Student: The target is a dinitrogenase iron-molybdenum cofactor biosynthesis domain-containing protein from Desulfovibrionales.

Target sequence: MTMIVAFCLWGNRIAPRYDHSQTVWIVTLEKGKLIHETTLVTEHLEPMILCKTVAAHAVDTLICGGVLDPCRKILVRSGVTIIDNIIGSSRAVLQQFLTGMLLPGTVVD

Starting minibinder: MTRKERVERAIEGFAEYLRNFTRNLANYAERKRAEGKSDAEIKRKVFEFAKDVRVGAKYVEKALEEYFE

Predicted complex (target, then binder):
């Protein structure tokens, strides 16, 4: 079974706000292994366009900082699971996600 | 959305971020103390994570710059 996970980043860390990220790192996982990844440059996208772009990439889970209500509703309606208010580096957060221990509000060192 | 509304939204978002950030770091610190970490190590990590606040503040600055363009 494959899973598509998106990370909203500023540099190599989870961006404080979903709607003001520099990039969205999208990984495809199969049996806990990263089999594909891509990076979207999002720094100048309007927040609503970013929401629709994430939904259009068939993302299963979005890992991010804060998410505004309109964007949250669009993502949830599209079937996206949101794990928000995350603090940490992209790679450390991915590793914690893979262990199943990443919940909203988690601080990852 | 108007430029004014964008600024208001950026400020509201930053305030919500700060509330969650503060709560989550406090929870992190309590958890690490319970794990036996020293206050010095916990403080070092918390201050490292707190640098993310500067990125969040730049979001508000960007909205203000766009308001005057």
């Amino acid at each position: 079974m494959t899973m598509i996970v998106a990370f909203c980043l500023w540099g190599n860390r989870i961006a404080p706000r979903y709607d003001h990220s520099q990039t969205v790192w999208i990984v495809t996982l199969e049996k806990g292994k990263l089999i594909h990844e891509t990076t979207l440059v999002t720094e100048h996208l309007e927040p609503m366009i970013l929401c629709k772009t994430v939904a259009a990439h068939a993302v299963d889970t979005l890992i991010c900082g804060g998410v505004l209500d309109p964007c949250r509703k669009i993502l949830v309606r599209s079937g996206v699971t949101i794990i928000d208010n995350i603090i940490g580096s992209s790679r450390a957060v991915l590793q914690q996600f893979l262990t199943g221990m990443l919940l909203p509000g988690t601080v990852v060192d | 959305m108007t430029r004014k509304e964008r600024v208001e939204r950026a400020i509201e978002g930053f305030a919500e971020y700060l509330r969650n950030f503060t709560r989550n770091l406090a929870n992190y610190a309590e958890r690490k103390r319970a794990e036996g970490k020293s206050d010095a190590e916990i403080k070092r990590k918390v201050f490292e994570f707190a640098k993310d606040v500067r990125v969040g503040a730049k979001y508000v600055e960007k909205a203000l710059e766009e308001y005057f363009e």

Tutor: All structures and binding effects here are computed, and would take experiments to confirm.

Student: What do p.Phe21Met and p.Tyr28Ile do in the binder's second helix?

Tutor: The pair is computed to be strongly unfavorable, with no reliable placement on the target. Phe21 lay against target Ile87, while Tyr28 covered target Val107 and hydrogen-bonded to target Asp109. Both rings are gone, and isoleucine cannot form that bond, but either edit could be responsible.

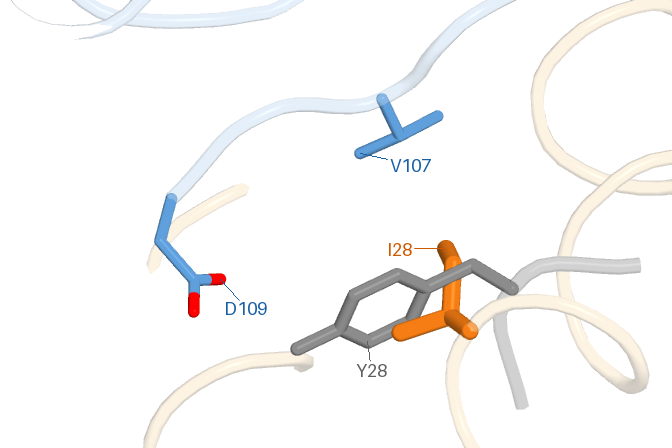
Close-up of p.Tyr28Ile by Val107 and Asp109, with the old side chain gray, the new one orange and target residues blue. Only one of the repeated predictions is pictured each time, with dashes for its possible hydrogen bonds; the text counts only contacts that most of the models share.

Student: What about p.Phe49Tyr with p.Asp52Gln, in the third helix?

Tutor: These are computed to be very unfavorable, leaving the binding position uncertain. Phe49 touched target Ile87, Val107 and Asp109. Asp52 formed a salt bridge with target Arg13, which neutral glutamine cannot reproduce.

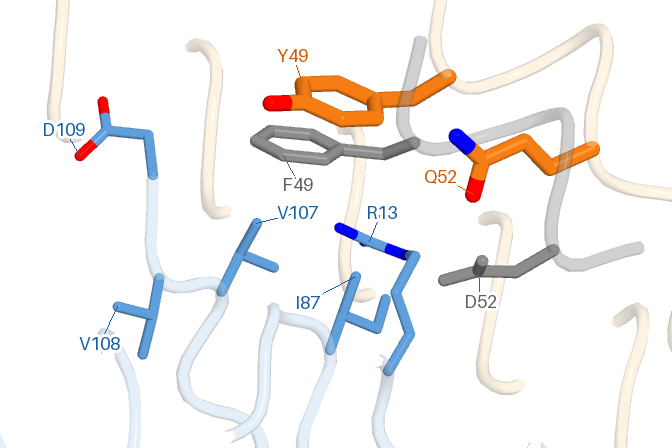
Overlay of p.Phe49Tyr and p.Asp52Gln on the earlier pose, by target Arg13, Ile87 and Asp109.

Student: And p.Phe49Tyr alone?

Tutor: That is computed to be favorable and becomes the running best. The ring keeps target Ile87 and Val107, reaches target Arg13, and can now hydrogen-bond to target Asp109. Binder Arg31 gains a bond to the target's Val107 backbone, while binder Asn20 loses its bond to target Asn85. This points to p.Asp52Gln as the previous round's problem.

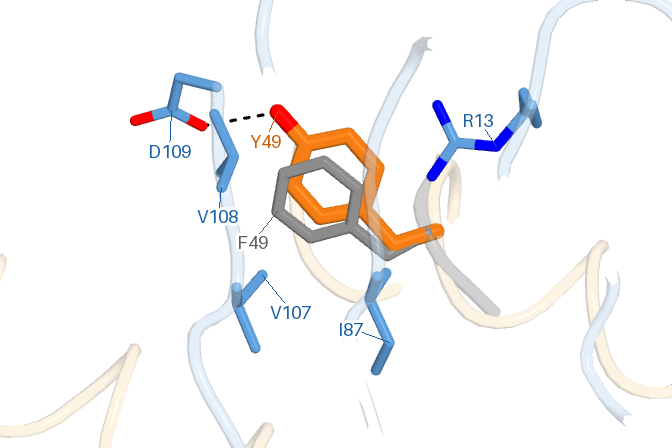
The edit p.Phe49Tyr beside target Arg13, Ile87, Val107 and Asp109.

Student: How do p.Asn20His and p.Tyr49Trp fare?

Tutor: On this design they are computed to be highly unfavorable, and no dependable complex emerges. Asn20 rested against target Asn85, and Tyr49 bonded to target Asp109. Both replacements are bulkier and may not fit this arrangement.

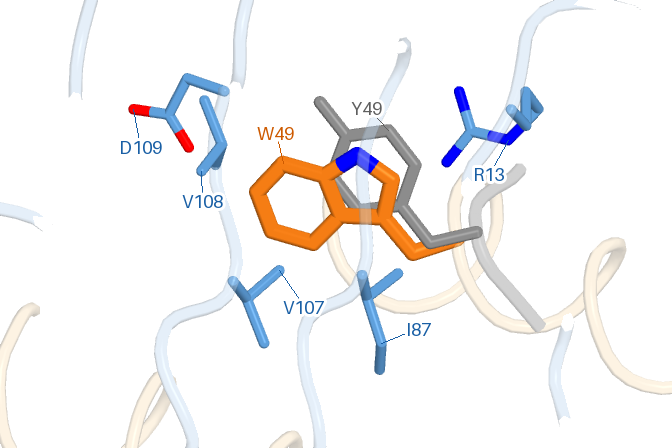
The edit p.Tyr49Trp near target Arg13, Ile87, Val107 and Asp109.

Student: Suppose we make p.Asn20Ser and p.Tyr28Leu?

Tutor: The effect is computed to be sharply unfavorable, with docking unresolved. Serine has less reach toward target Asn85, and leucine lacks the hydroxyl that bonded to target Asp109. Their shares cannot be separated.

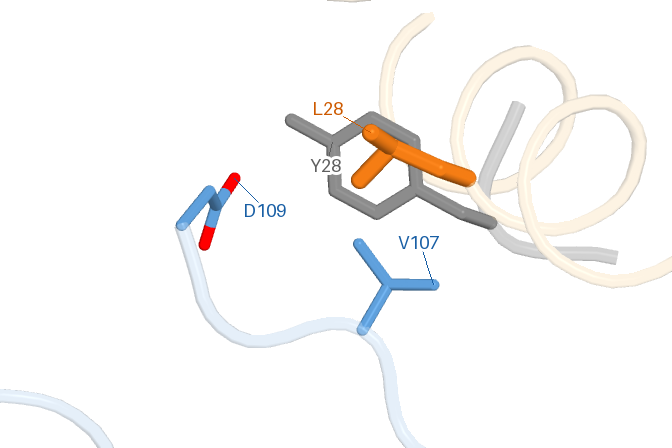
The edit p.Tyr28Leu beside target Val107 and Asp109.

Student: What of p.Ala15Pro and p.Arg54Glu, both in binder loops?

Tutor: Together they are computed to be favorable, giving a new running best. Neither original residue held a steady contact; Pro15 still has none, and Glu54 only grazes target Trp10. The binder shifts, however: its Tyr17 moves from target Pro16 to Arg17, its Phe21 reaches target Pro16, and its Asn24 bonds to the target's Asn85 backbone. Binder Tyr49 loses its bond to target Asp109, and binder Val55 leaves target Trp10. The benefit may come indirectly from this repositioning.

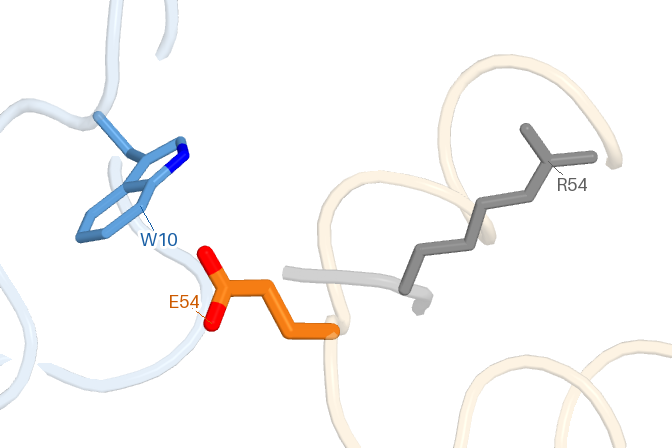
The edit p.Arg54Glu near target Trp10.

Student: What does p.Tyr28Arg do by itself?

Tutor: It is computed to be strongly unfavorable, and the binder finds no convincing position. Arginine could in principle pair with target Asp109, but it seems a poor substitute for a ring that covers target Val107 while also supplying a hydrogen bond.

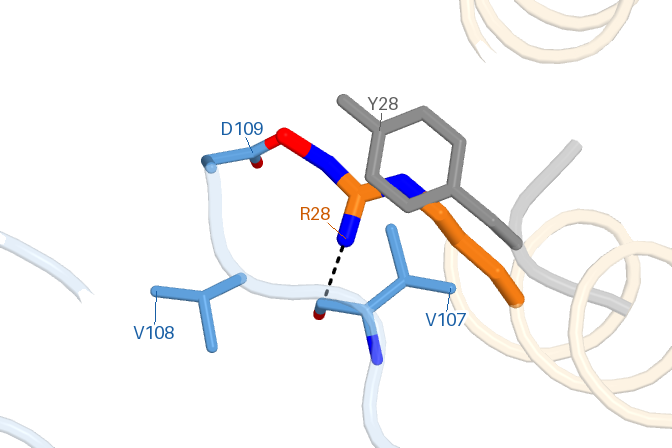
The edit p.Tyr28Arg by target Val107, Val108 and Asp109.

Student: How about p.Leu25Lys with p.Lys32Arg, along the second helix?

Tutor: That combination is computed to be very unfavorable, without a trustworthy binding mode. Leu25 sat against target Ile87 and Val107, a greasy patch where a charge is probably costly. Arginine keeps the charge Lys32 used to pair with target Asp109, but changes its shape.

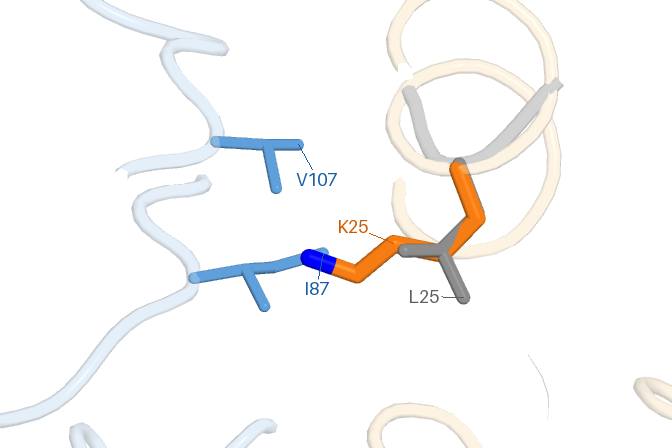
Overlay of p.Leu25Lys on the earlier pose, by target Ile87 and Val107.

Student: And p.Leu25Phe with p.Tyr49Glu?

Tutor: They are computed to be heavily unfavorable, and the placement becomes unclear. Both positions touched target Ile87 and Val107, and Tyr49 also bonded to the target's Val108 backbone. Phenylalanine may crowd the patch, while glutamate removes a ring and brings negative charge near target Asp109.

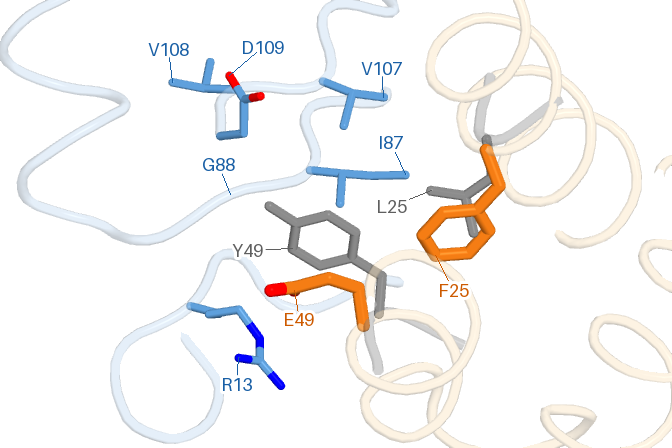
Overlay of p.Tyr49Glu and p.Leu25Phe on the earlier pose, by target Ile87, Val107 and Asp109.

Student: What happens with p.Arg31Trp and p.Lys32Arg?

Tutor: A large unfavorable effect is computed, with no settled complex. Arg31 bonded to the target's Val107 backbone, and Lys32 paired with target Asp109. Tryptophan and arginine may both struggle to reproduce those geometries.

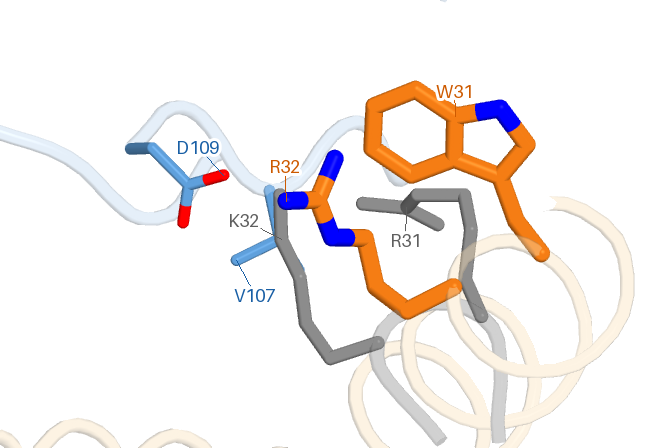
The edits p.Lys32Arg and p.Arg31Trp near target Val107 and Asp109.

Student: What if we combine p.Tyr28Asp and p.Asp52Tyr?

Tutor: The result is computed to be strongly unfavorable. Asp28 still touches target Val107, but replaces a hydrogen bond to target Asp109 with a like charge nearby. Tyr52 lies against target Arg13 and Ile87, giving up the salt bridge. Binder Glu48 also loses its pairing with target Arg13, and binder Tyr49 leaves that arginine while regaining its bond to target Asp109. Poorer charge matching is a plausible explanation.

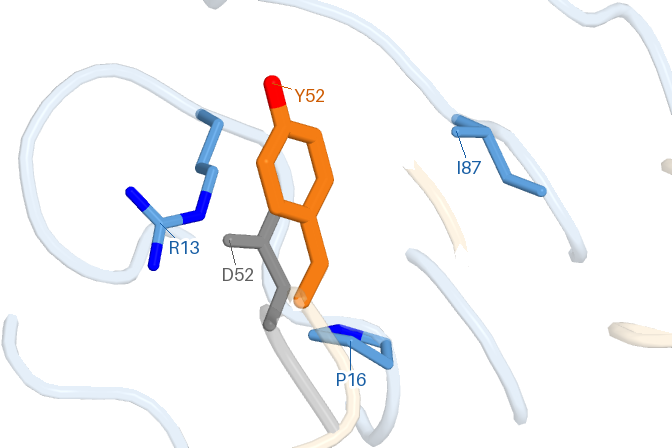
The edit p.Asp52Tyr among target Arg13, Pro16 and Ile87.

Student: What comes of p.Phe21Gln and p.Leu25Lys?

Tutor: They are computed to be highly unfavorable, yielding no credible docking. Phe21 covered target Pro16 and Ile87, and Leu25 covered target Ile87 and Val107. Polar replacements probably suit this nonpolar surface badly.

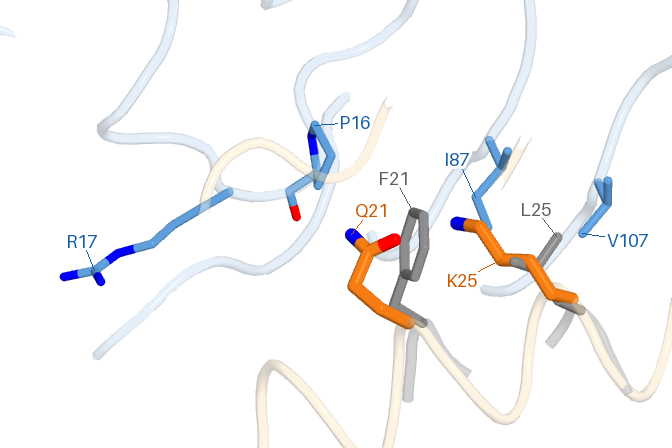
Overlay of p.Leu25Lys and p.Phe21Gln on the earlier pose, by target Pro16, Ile87 and Val107.

Student: And p.Leu25Lys with p.Lys45Arg, in the third helix?

Tutor: This too is computed to be very unfavorable, with the position undetermined. Lys45 only brushed target Asp109, and arginine preserves its charge, so suspicion falls on losing Leu25 from the hydrophobic patch, though that edit is not isolated.

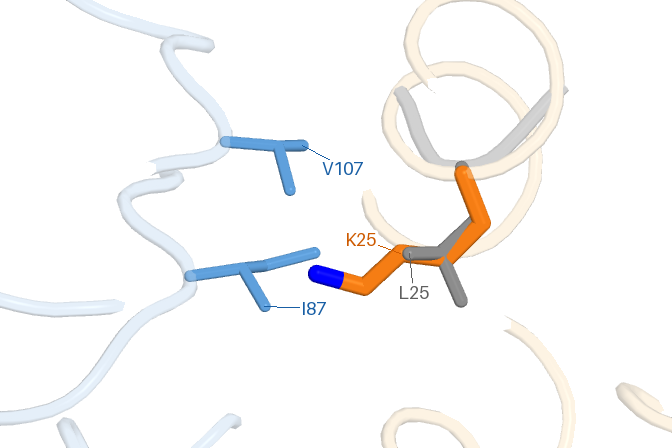
Overlay of p.Leu25Lys on the earlier pose, near target Ile87 and Val107.

Student: What do p.Asn20His and p.Tyr49Trp do on the current design?

Tutor: Here they are computed to be favorable and join the running best. His20 keeps the contact with target Asn85. Trp49 lies against target Val107 and Asp109, giving up target Arg13, Ile87 and the Val108 backbone bond. Binder Asp52 fits more closely against target Arg13, while binder Glu48 loses its salt bridge there. The contacts don't clearly explain the gain. Since the fourth round only the loop edits have been added, so their shifted pose may accommodate this pair.

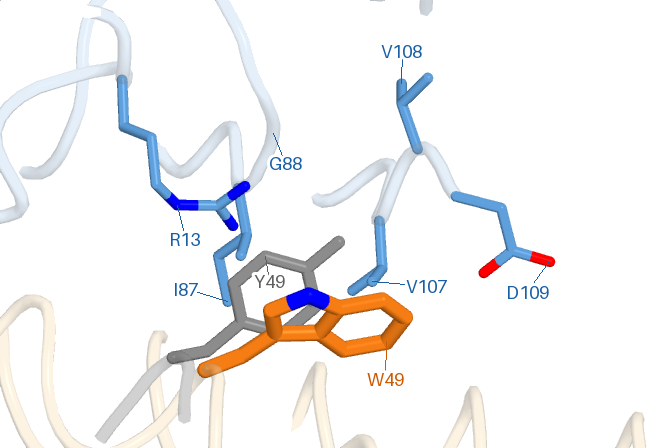
The edit p.Tyr49Trp by target Arg13, Ile87, Val107 and Asp109.

Student: How do p.Glu16His and p.Phe21Tyr fare, in the second helix?

Tutor: The pair is computed to be sharply unfavorable. His16 loses the contact Glu16 made with target Leu68. Tyr21 still touches target Pro16 and Ile87, but brings a hydroxyl to nonpolar surroundings. Binder Asp52 also loses packing against target Arg13 and Pro16, although binder Arg31 regains its backbone bond. Either edit may contribute.

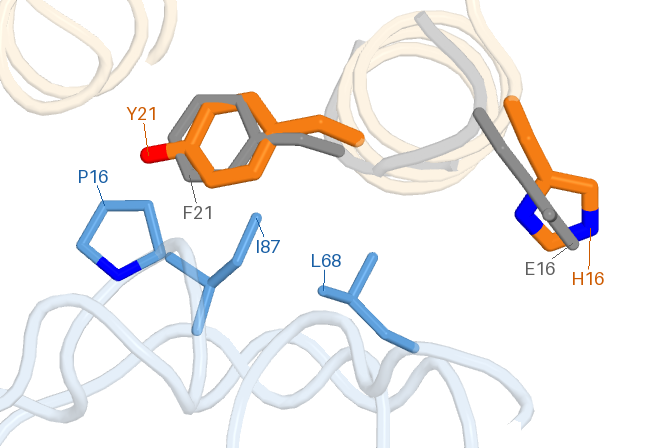
The edits p.Phe21Tyr and p.Glu16His by target Pro16, Leu68 and Ile87.

Student: What about p.Tyr17Arg, in the same helix?

Tutor: Alone, it is computed to be strongly unfavorable, leaving no reliable pose. The binder's Tyr17 rested against the target's Arg17, so the edit probably trades a ring contact for repulsion between positive charges.

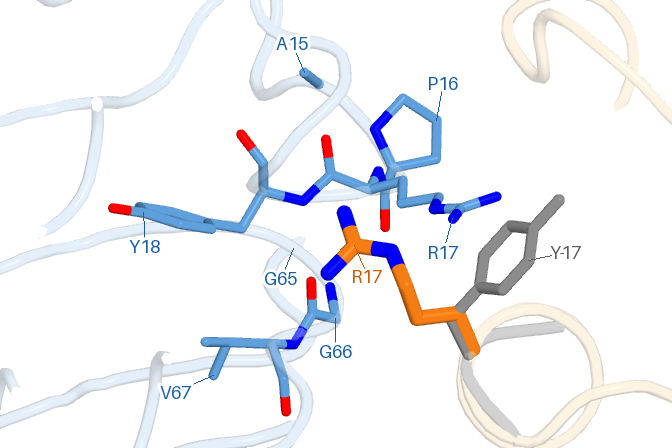
Overlay of p.Tyr17Arg on the earlier pose, by target Pro16 and Arg17.

Student: And p.Leu25Met with p.Arg31Val?

Tutor: Their effect is computed to be heavily unfavorable, and the docking is uncertain. Arg31 now only skims target Val107. Methionine stays hydrophobic but may fit target Ile87 and Val107 less snugly than branched leucine, and valine may weaken the helix.

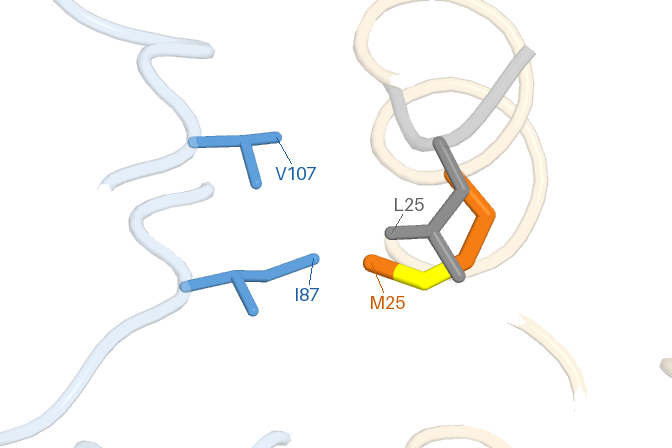
The edit p.Leu25Met beside target Ile87 and Val107.

Student: What about p.Val53Thr and p.Glu54Lys, where the third helix meets a loop?

Tutor: These are computed to be favorable and are carried forward. Threonine, shaped like valine, keeps the contact with target Pro16. Glu54 had come to hydrogen-bond with target Trp10; lysine instead lies against it, as its long chain allows. Binder Tyr17 also regains target Pro16. Better packing may explain the gain, but neither edit can be credited alone.

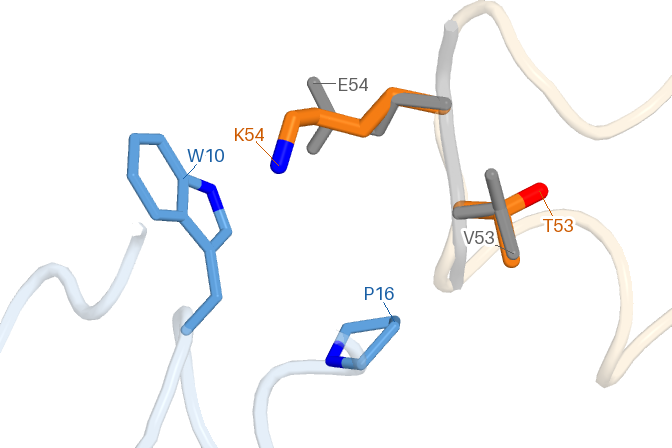
The edits p.Glu54Lys and p.Val53Thr by target Trp10 and Pro16.

Student: And p.Leu25Met with p.Lys32Arg?

Tutor: They are computed to be very unfavorable, with no convincing complex. Lys32 by now makes only glancing contact with target Asp109, while Leu25 still meets target Ile87 and Val107. Leucine's shape may matter, although p.Lys32Arg has also appeared only in unfavorable pairs.

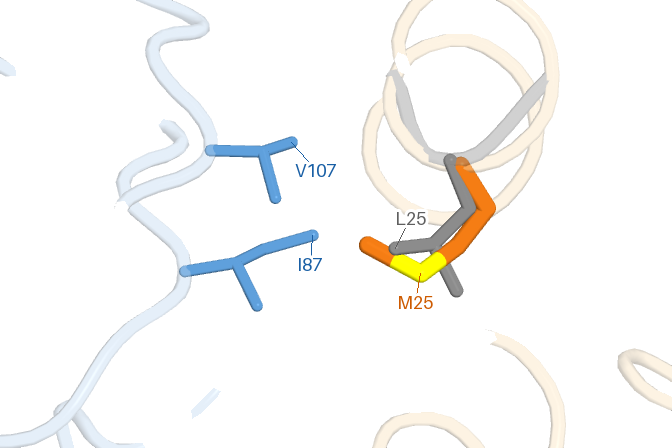
Overlay of p.Leu25Met on the earlier pose, by target Ile87 and Val107.

Student: Which design is best overall?

Tutor: The one from the eighteenth round, computed to be far more favorable than the start, with a confidently modelled interface. Its net edits are p.Ala15Pro, p.Asn20His, p.Phe49Trp, p.Val53Thr and p.Arg54Lys.

Final sequence: MTRKERVERAIEGFPEYLRHFTRNLANYAERKRAEGKSDAEIKRKVFEWAKDTKVGAKYVEKALEEYFE

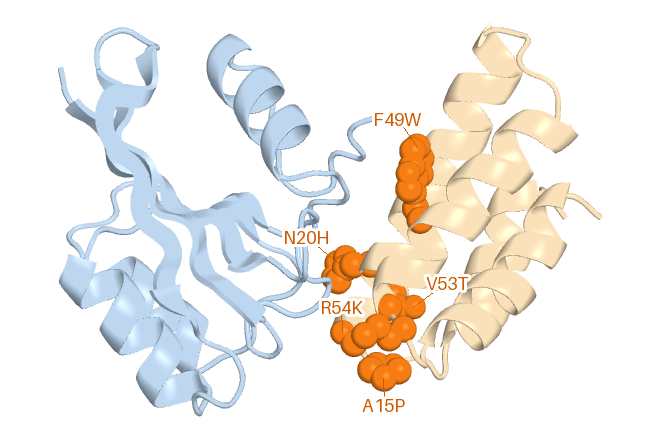
The whole final complex, with the target pale blue, the binder pale orange and side chains differing from the start as orange spheres.

Student: What does this target want from a binder?

Tutor: The predictions favor nonpolar cover for target Pro16, Ile87 and Val107, supplied by binder Phe21, Leu25 and an aromatic ring at 49, where the preferred ring depends on the surrounding design. Binder Tyr28 covers target Val107 while bonding to target Asp109, and binder Tyr17 rests on target Pro16 and Arg17.

Around that core, they favor complementary charges: binder Asp52 for target Arg13, and binder Lys45 for target Asp109. Binder His20 and Asn24 meet target Asn85, while binder Thr53 and Lys54 meet target Pro16 and Trp10.

They argue against arginine at binder 17 or 28, and against removing the charge at 52. With less certainty, since those edits came in pairs, they also disfavor acids near target Asp109, polar groups at binder 21 or 25, and even hydrophobic substitutes for binder Leu25.